Variants of a minibinder against an ATP-cone domain

The target is an ATP-cone domain-containing protein from the Microgenomates group.

Target sequence: MDIKVVKRNGKIETFDPEKIIRVLKAAGLDQVEAEKLTAKIINWLNERAKSQVTSLQIRDRVIIEIQKVDRVAAERFISYEKYKDKNYEVNY

Starting binder sequence: NEPGETEEEREDREMEMLLAFLRIFFLRRFRAAAGGGPLSPEQMERFEERFEKFRPLLIEEFS

This is the structural model for those sequences.
């Protein structure tokens, strides 16, 4: 499937799984892990059955998949968000 | 979502929140690769250097 990625600035690029793999490896995944997570992104894109996706939507989906790989990091981040939101409400 | 916030400011804030999550993930991976114990100050400096190189890559690819 030929999927186009719409960047924040309006530019359109063809989806390139190597870009996803590069980001994931830079974040600390090895090649096998990066390929497996990228395959999940490709499956998600195919299930959407749309010819376009935003780079921000891909980013958000990648984060969701990383949270599944490391549930402890996900739980620590959820606690951080709750603390931040509670302090935000108090400060207003 | 915040009062008076521009769209650019909101997206920057969202990116910083996502980077905060990725920092937790990245640090956990770095510690595991280093044997799972507490990081020395030297190891922590190397982690910070690698994470700061990662930030612009994420912004460039996912903006």
């Amino acid at each position: 499937m030929d999927i186009k990625v719409v960047k924040r600035n309006g530019k359109i690029e063809t989806f390139d799984p190597e870009k996803i793999i590069r980001v994931l490896k830079a974040a600390g995944l090895d090649q096998v892990e990066a390929e497996k997570l990228t395959a999940k992104i490709i499956n998600w894109l195919n299930e959407r059955a749309k010819s376009q996706v935003t780079s921000l939507q891909i980013r958000d989906r990648v984060i969701i998949e990383i949270q599944k790989v490391d549930r402890v990091a996900a739980e620590r981040f959820i606690s951080y968000e709750k603390y931040k939101d509670k302090n935000y409400e108090v400060n207003y | 979502n915040e009062p008076g916030e521009t769209e650019e400011e909101r997206e920057d804030r969202e990116m910083e929140m996502l980077l905060a999550f990725l920092r937790i993930f990245f640090l956990r991976r770095f510690r595991a690769a280093a044997g799972g114990g507490p990081l020395s100050p030297e190891q922590m400096e190397r982690f910070e250097e690698r994470f700061e190189k990662f930030r612009p890559l994420l912004i460039e690819e996912f903006s």

All structures and binding effects here are computed predictions, and experiments might show otherwise.

1. The starting binder serves as the template, and its Glu8, which only grazes target Arg8, changes to Gln. The variant is predicted to bind about equally well. Gln8 stays just as peripheral, which may explain the indifference, although binder Met15 loses contact with target Arg59. The mutation is not kept.

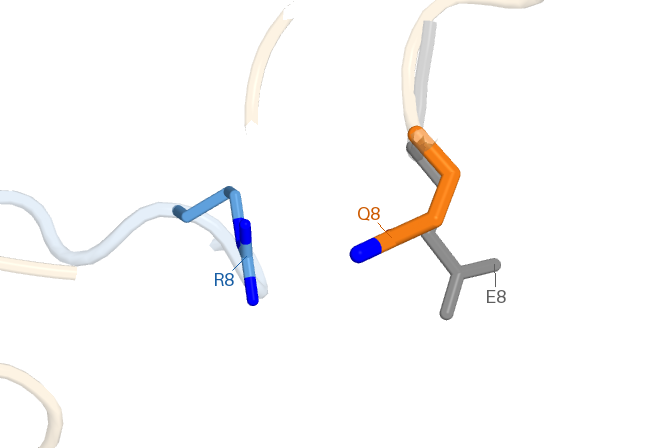
Glu8 to Gln beside target Arg8, with the old side chain gray, the new one orange and target residues blue. The close-ups each come from a single predicted structure, whose polar contacts are dashed; some don't hold up in repeat predictions, and the text doesn't count them.

2. Binder Leu22, in the first helix, rests against target Ile63 and changes to Asp. This mutation is predicted to be highly detrimental to binding. No reliable bound arrangement emerges, plausibly because a carboxylate is costly to bury against a hydrocarbon side chain.

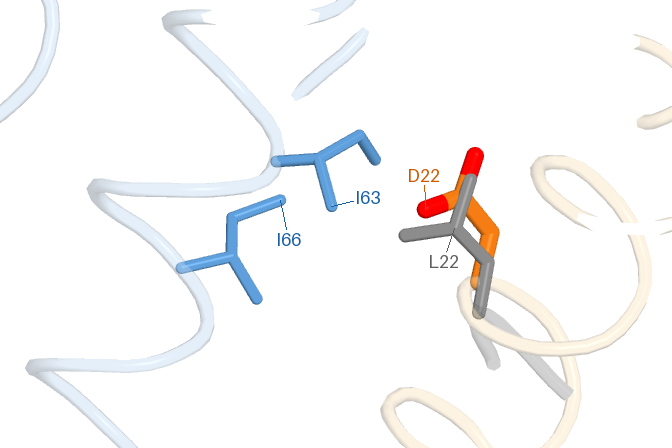
Leu22 to Asp, laid onto the template's pose, with target Ile63 and Ile66.

3. Ile24 to Glu replaces a first-helix residue lying against target Ala73, Arg76 and Phe77. Given this mutation, the binder is expected to bind far worse. It cannot be placed with confidence, suggesting that any attraction to Arg76 fails to repay the lost nonpolar packing.

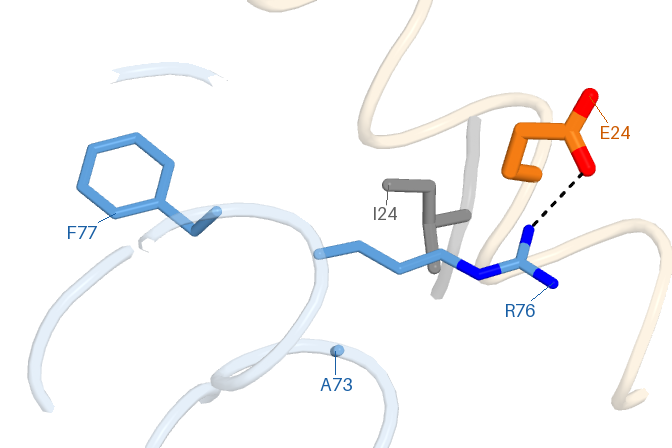
Ile24 to Glu with target Ala73, Arg76 and Phe77.

4. Ile24 to Met puts a longer nonpolar side chain at the same patch. Predicted affinity falls sharply relative to the template. The placement is again uncertain, so hydrophobicity alone seems insufficient, and the compact, branched shape of Ile may matter.

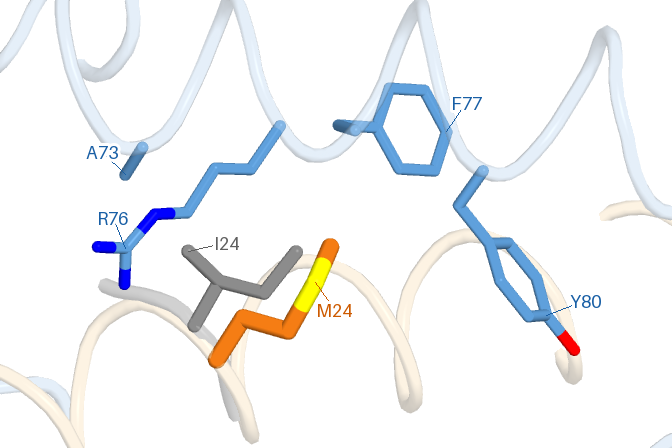
Ile24 to Met with target Ala73, Arg76, Phe77 and Tyr80.

5. This step combines Ile24 to Met with Arg29 to Tyr, replacing the binder's salt-bridge partner for target Glu33. The variant is modelled as binding far worse, with no dependable pose. Met24 alone already brings a large loss, so the result shows only that Tyr29 does not rescue it.

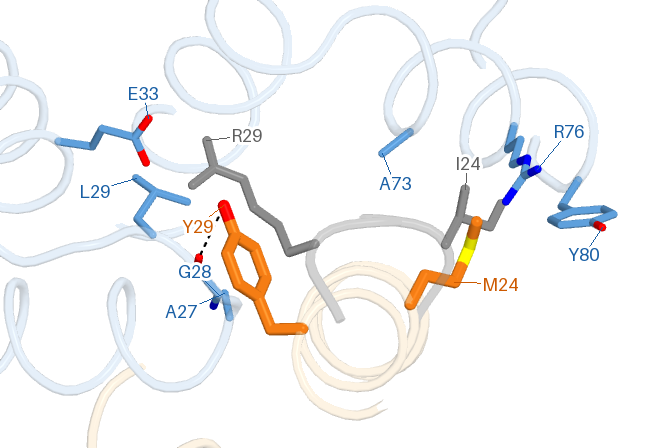
Ile24 to Met and Arg29 to Tyr, with target residues including Gly28, Glu33, Ala73 and Arg76.

6. Met17 to Arg alters a first-helix residue that only brushes target Phe77 and Glu81. The mutation is predicted to be highly beneficial. Arg17 packs against both residues and forms a salt bridge with Glu81, so its long stem and positive tip appear well matched to an aromatic ring beside an acid. This variant becomes the template.

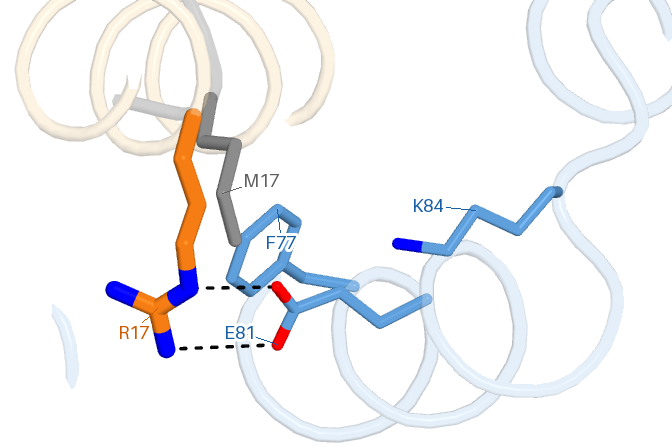
Met17 to Arg with target Phe77, Glu81 and Lys84.

7. Glu11 to Gly comes with Glu61 to Trp. Binder Glu11 touches target Arg8 and Leu56 and pairs with Arg59. Binder Glu61, in the second helix, lies against target Lys19 and Val23, pairs with Arg22 and makes a backbone hydrogen bond to Lys7. With both mutations, the binder is expected to bind far worse. No trustworthy pose remains. Removing two salt bridges and putting flexible Gly in a helix could each contribute, but their effects cannot be separated.

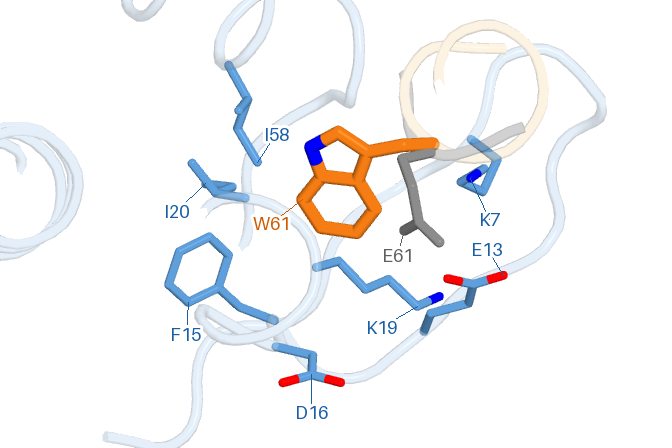
Glu61 to Trp with target residues including Lys7, Phe15, Lys19 and Ile20.

8. Arg17 to Asp reverses the binder's charge beside target Phe77 and Glu81. Computed affinity falls steeply. Asp17 finds a salt bridge with target Lys84, but it gives up the packing and sits near the like charge of Glu81, which probably outweighs the new pairing. Binder Glu11 and Ser63 also lose their respective contacts with target Leu56 and Lys7. Arg17 stays.

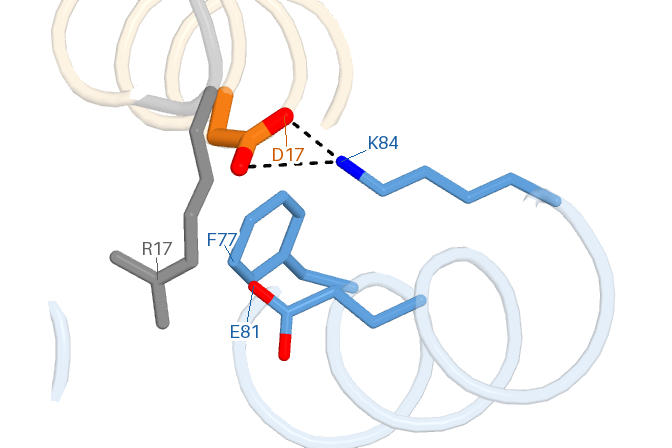
Arg17 to Asp with target Phe77, Glu81 and Lys84.

9. Glu2 to Ile changes a loop residue with no lasting target contact, while Glu8 to Asp shortens one that now makes a backbone hydrogen bond to target Arg8. The variant is predicted to bind better. Asp8 keeps that bond and adds a salt bridge to Arg8, while Ile2 remains unengaged. Binder Phe25 also gains contact with target Ala27, and binder Arg29 hydrogen-bonds to the backbone of target Gly28. The shorter acid may meet Arg8 more comfortably, though neither mutation is tested alone. Both enter the template.

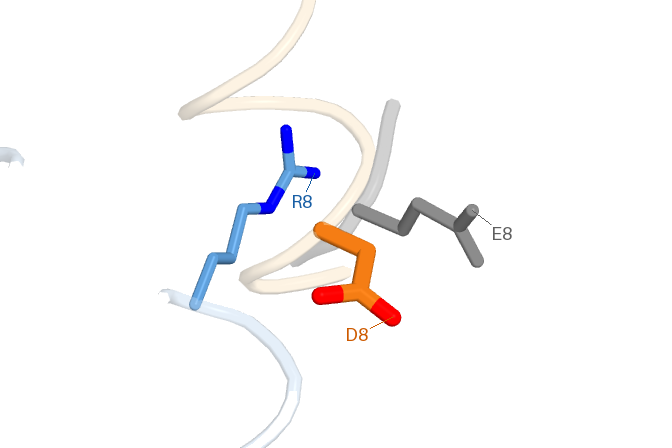
Glu8 to Asp with target Arg8.

10. Ile24 to Tyr introduces a ring where the binder meets target Ala73, Arg76 and Phe77. The mutation is predicted to be strongly detrimental. Tyr24 touches target Ala73, Arg76 and Tyr92 and hydrogen-bonds to Arg76, but leaves Phe77. Binder Phe25 trades target Ala27 for Val69, and other contacts appear. These additions apparently cannot replace the fit of Ile.

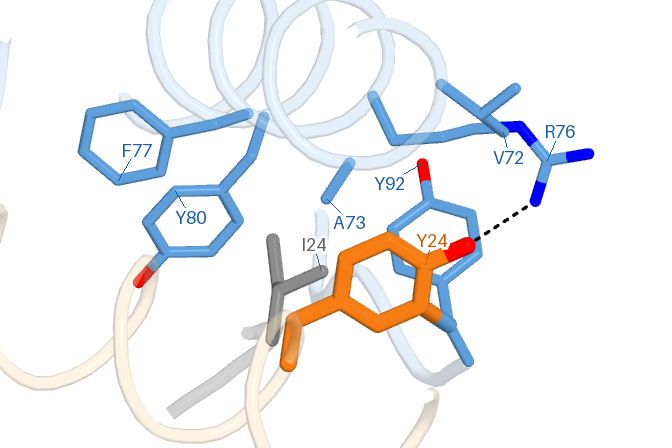
Ile24 to Tyr with target residues including Ala73, Arg76, Phe77 and Tyr92.

11. Glu61 to Tyr replaces the binder acid that pairs with target Arg22 and contacts Lys7, Lys19 and Val23. The binder is then expected to bind worse. Tyr61 keeps the latter contacts but offers Arg22 only a hydrogen bond, suggesting that the charge is useful. Binder Arg29 also loses its bond to target Gly28, and binder Leu57 leaves target Val23.

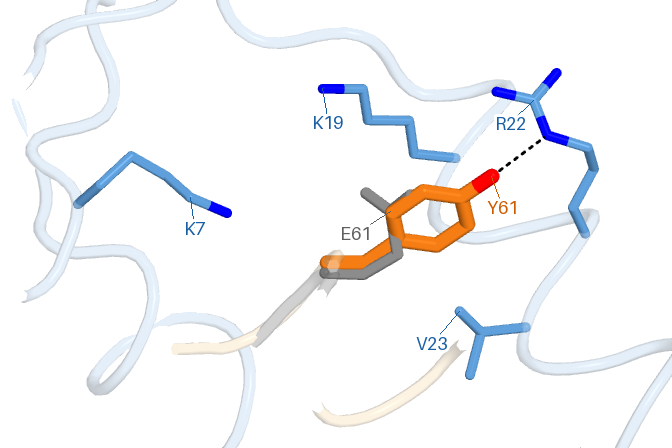
Glu61 to Tyr with target Lys7, Lys19, Arg22 and Val23.

12. Binder Phe25, nestled against target Ala27, Leu29, Ile66 and Asp70, changes to Arg. Predicted affinity drops far below the template's. Of these partners Arg25 retains only Asp70, now with a salt bridge, and binder Leu22 and Arg28 lose packing too. An ion pair seems a poor exchange for a ring covering this largely nonpolar patch.

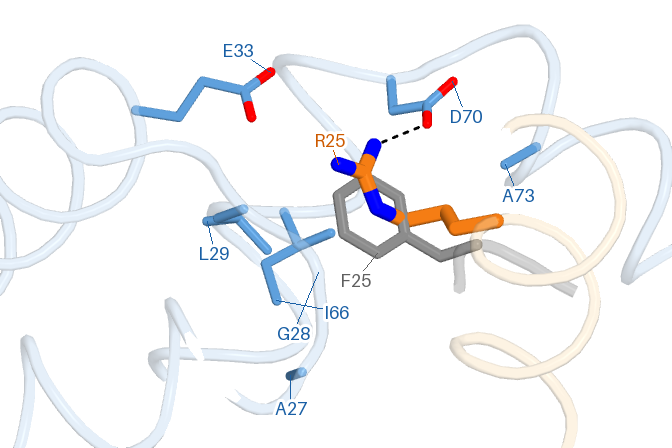
Phe25 to Arg with target residues including Ala27, Leu29, Ile66 and Asp70.

13. Arg17 to Ile is paired with Phe21 to Leu. Binder Arg17 engages target Phe77 and Glu81, and Phe21 sits among target Ile63, Ile66, Gln67, Ala73, Ala74 and Phe77. The variant is modelled as binding far worse. The binder shifts, neither new residue holds a contact, and its Ile24 loses its packing. Losing the salt bridge, the ring or both could be responsible.

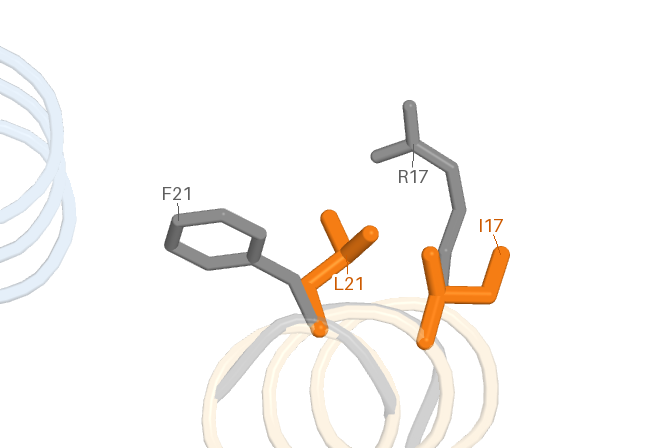
Arg17 to Ile and Phe21 to Leu, with the template laid onto the variant's pose.

14. Glu11 to Trp and Ala20 to Trp enlarge two binder residues, the first touching target Arg8 and Leu56, the second Tyr80. Together they are predicted to be very detrimental. Both rings keep those contacts and Trp20 adds target Phe77, while binder Leu57 leaves target Val23. The contacts do not explain so large a loss.

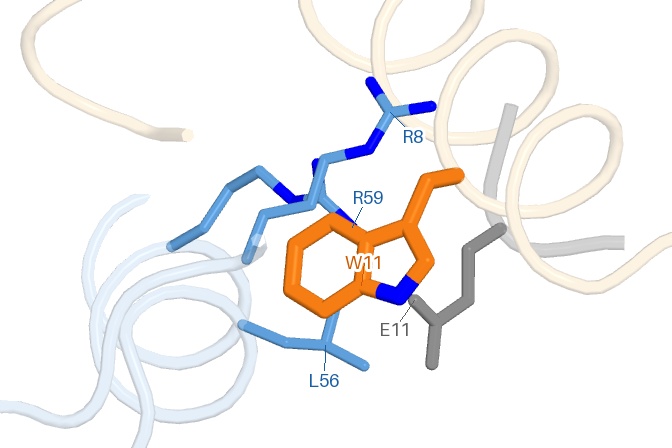
Glu11 to Trp with target Arg8, Leu56 and Arg59.

15. Phe21 to Arg replaces the binder ring seated between target Ile63, Ile66 and Phe77. With this mutation, far weaker binding is expected. The binder moves and makes other contacts, but Arg21 has no stable partner and binder Arg17 no longer packs against target Phe77 or Glu81. The mostly nonpolar pocket probably cannot accommodate a long, charged side chain.

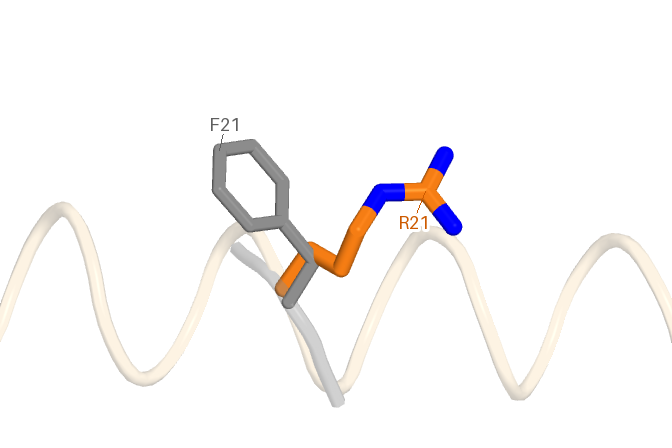
Phe21 to Arg, with the template laid onto the variant's pose.

16. Binder Phe26, in the first helix against target Ala27, changes to Met. Predicted affinity rises. Met26 touches the same residue, so the contacts offer no explanation, though a flexible side chain might settle more easily there. This variant becomes the template.

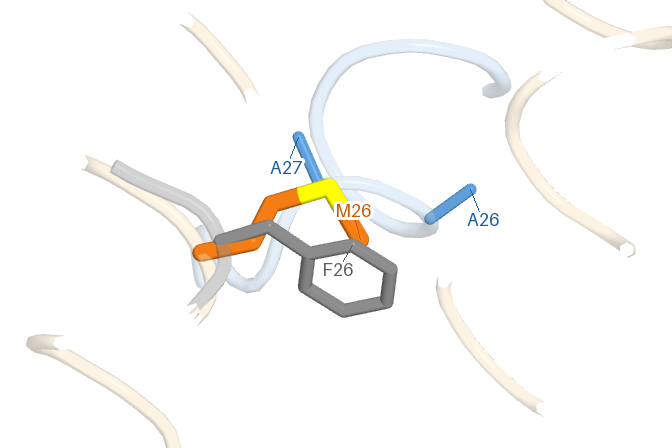
Phe26 to Met with target Ala26 and Ala27.

17. Phe21 to Glu puts an acid in place of the binder ring that spans the pocket from target Ile63 to Phe77. The variant is predicted to bind worse. Glu21 makes only a hydrogen bond to target Gln67, binder Arg17 loses its salt bridge, and binder Ile24 leaves target Ala73 and Arg76. Lost packing is the likely cost, perhaps softened as binder Glu61 pairs with target Lys19 and binder Phe62 reaches target Ile58. Phe21 stays.

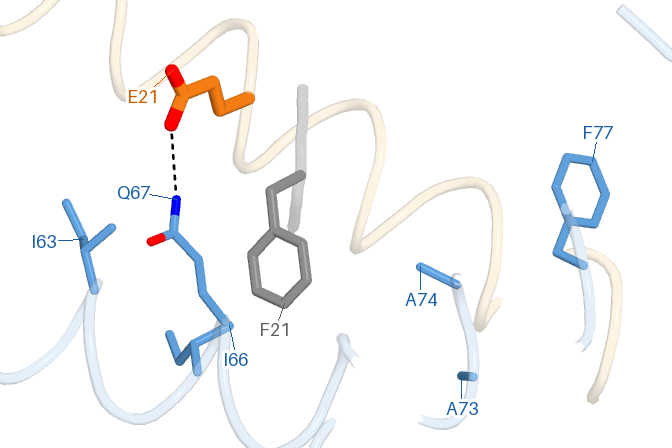
Phe21 to Glu with target Ile63, Ile66, Gln67, Ala73, Ala74 and Phe77.

The best design is the template from step 16, carrying Glu2 to Ile, Glu8 to Asp, Met17 to Arg and Phe26 to Met. It is predicted to bind far better than the starting binder, and its interface is modelled with confidence.

Final binder sequence: NIPGETEDEREDREMERLLAFLRIFMLRRFRAAAGGGPLSPEQMERFEERFEKFRPLLIEEFS

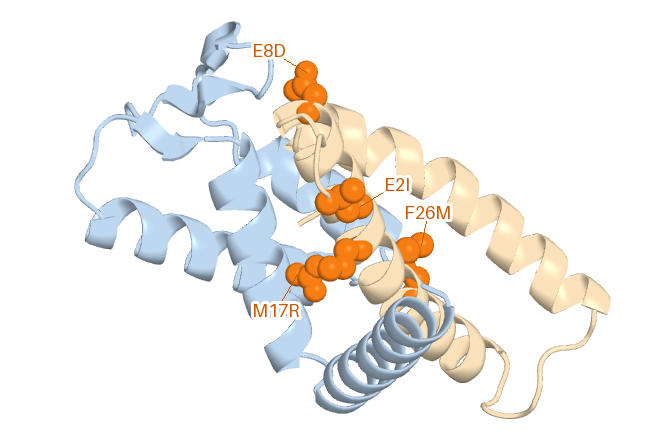
The whole final complex, with the target pale blue, the binder pale orange and side chains that differ from the start as orange spheres.

The predictions favor a binder whose first helix presents a closely fitted nonpolar face: Phe21 in the pocket around target Ile63, Ile66 and Phe77, Leu22 on target Ile63, Ile24 over target Ala73 and Phe77, and Phe25 by target Leu29 and Ile66. Beside target Ala27, Met is preferred to Phe at binder position 26.

Around that face they favor complementary charges, most clearly binder Arg17 against target Glu81, followed by binder Glu61 against target Arg22. Acids at binder positions 8 and 11, near target Arg8 and Arg59, fit the pattern, although their support comes from paired mutations. The predictions argue against an acid at binder position 17, Met or Tyr at 24, and charged residues at 21, 22, 24 or 25, even where a new salt bridge or hydrogen bond is available.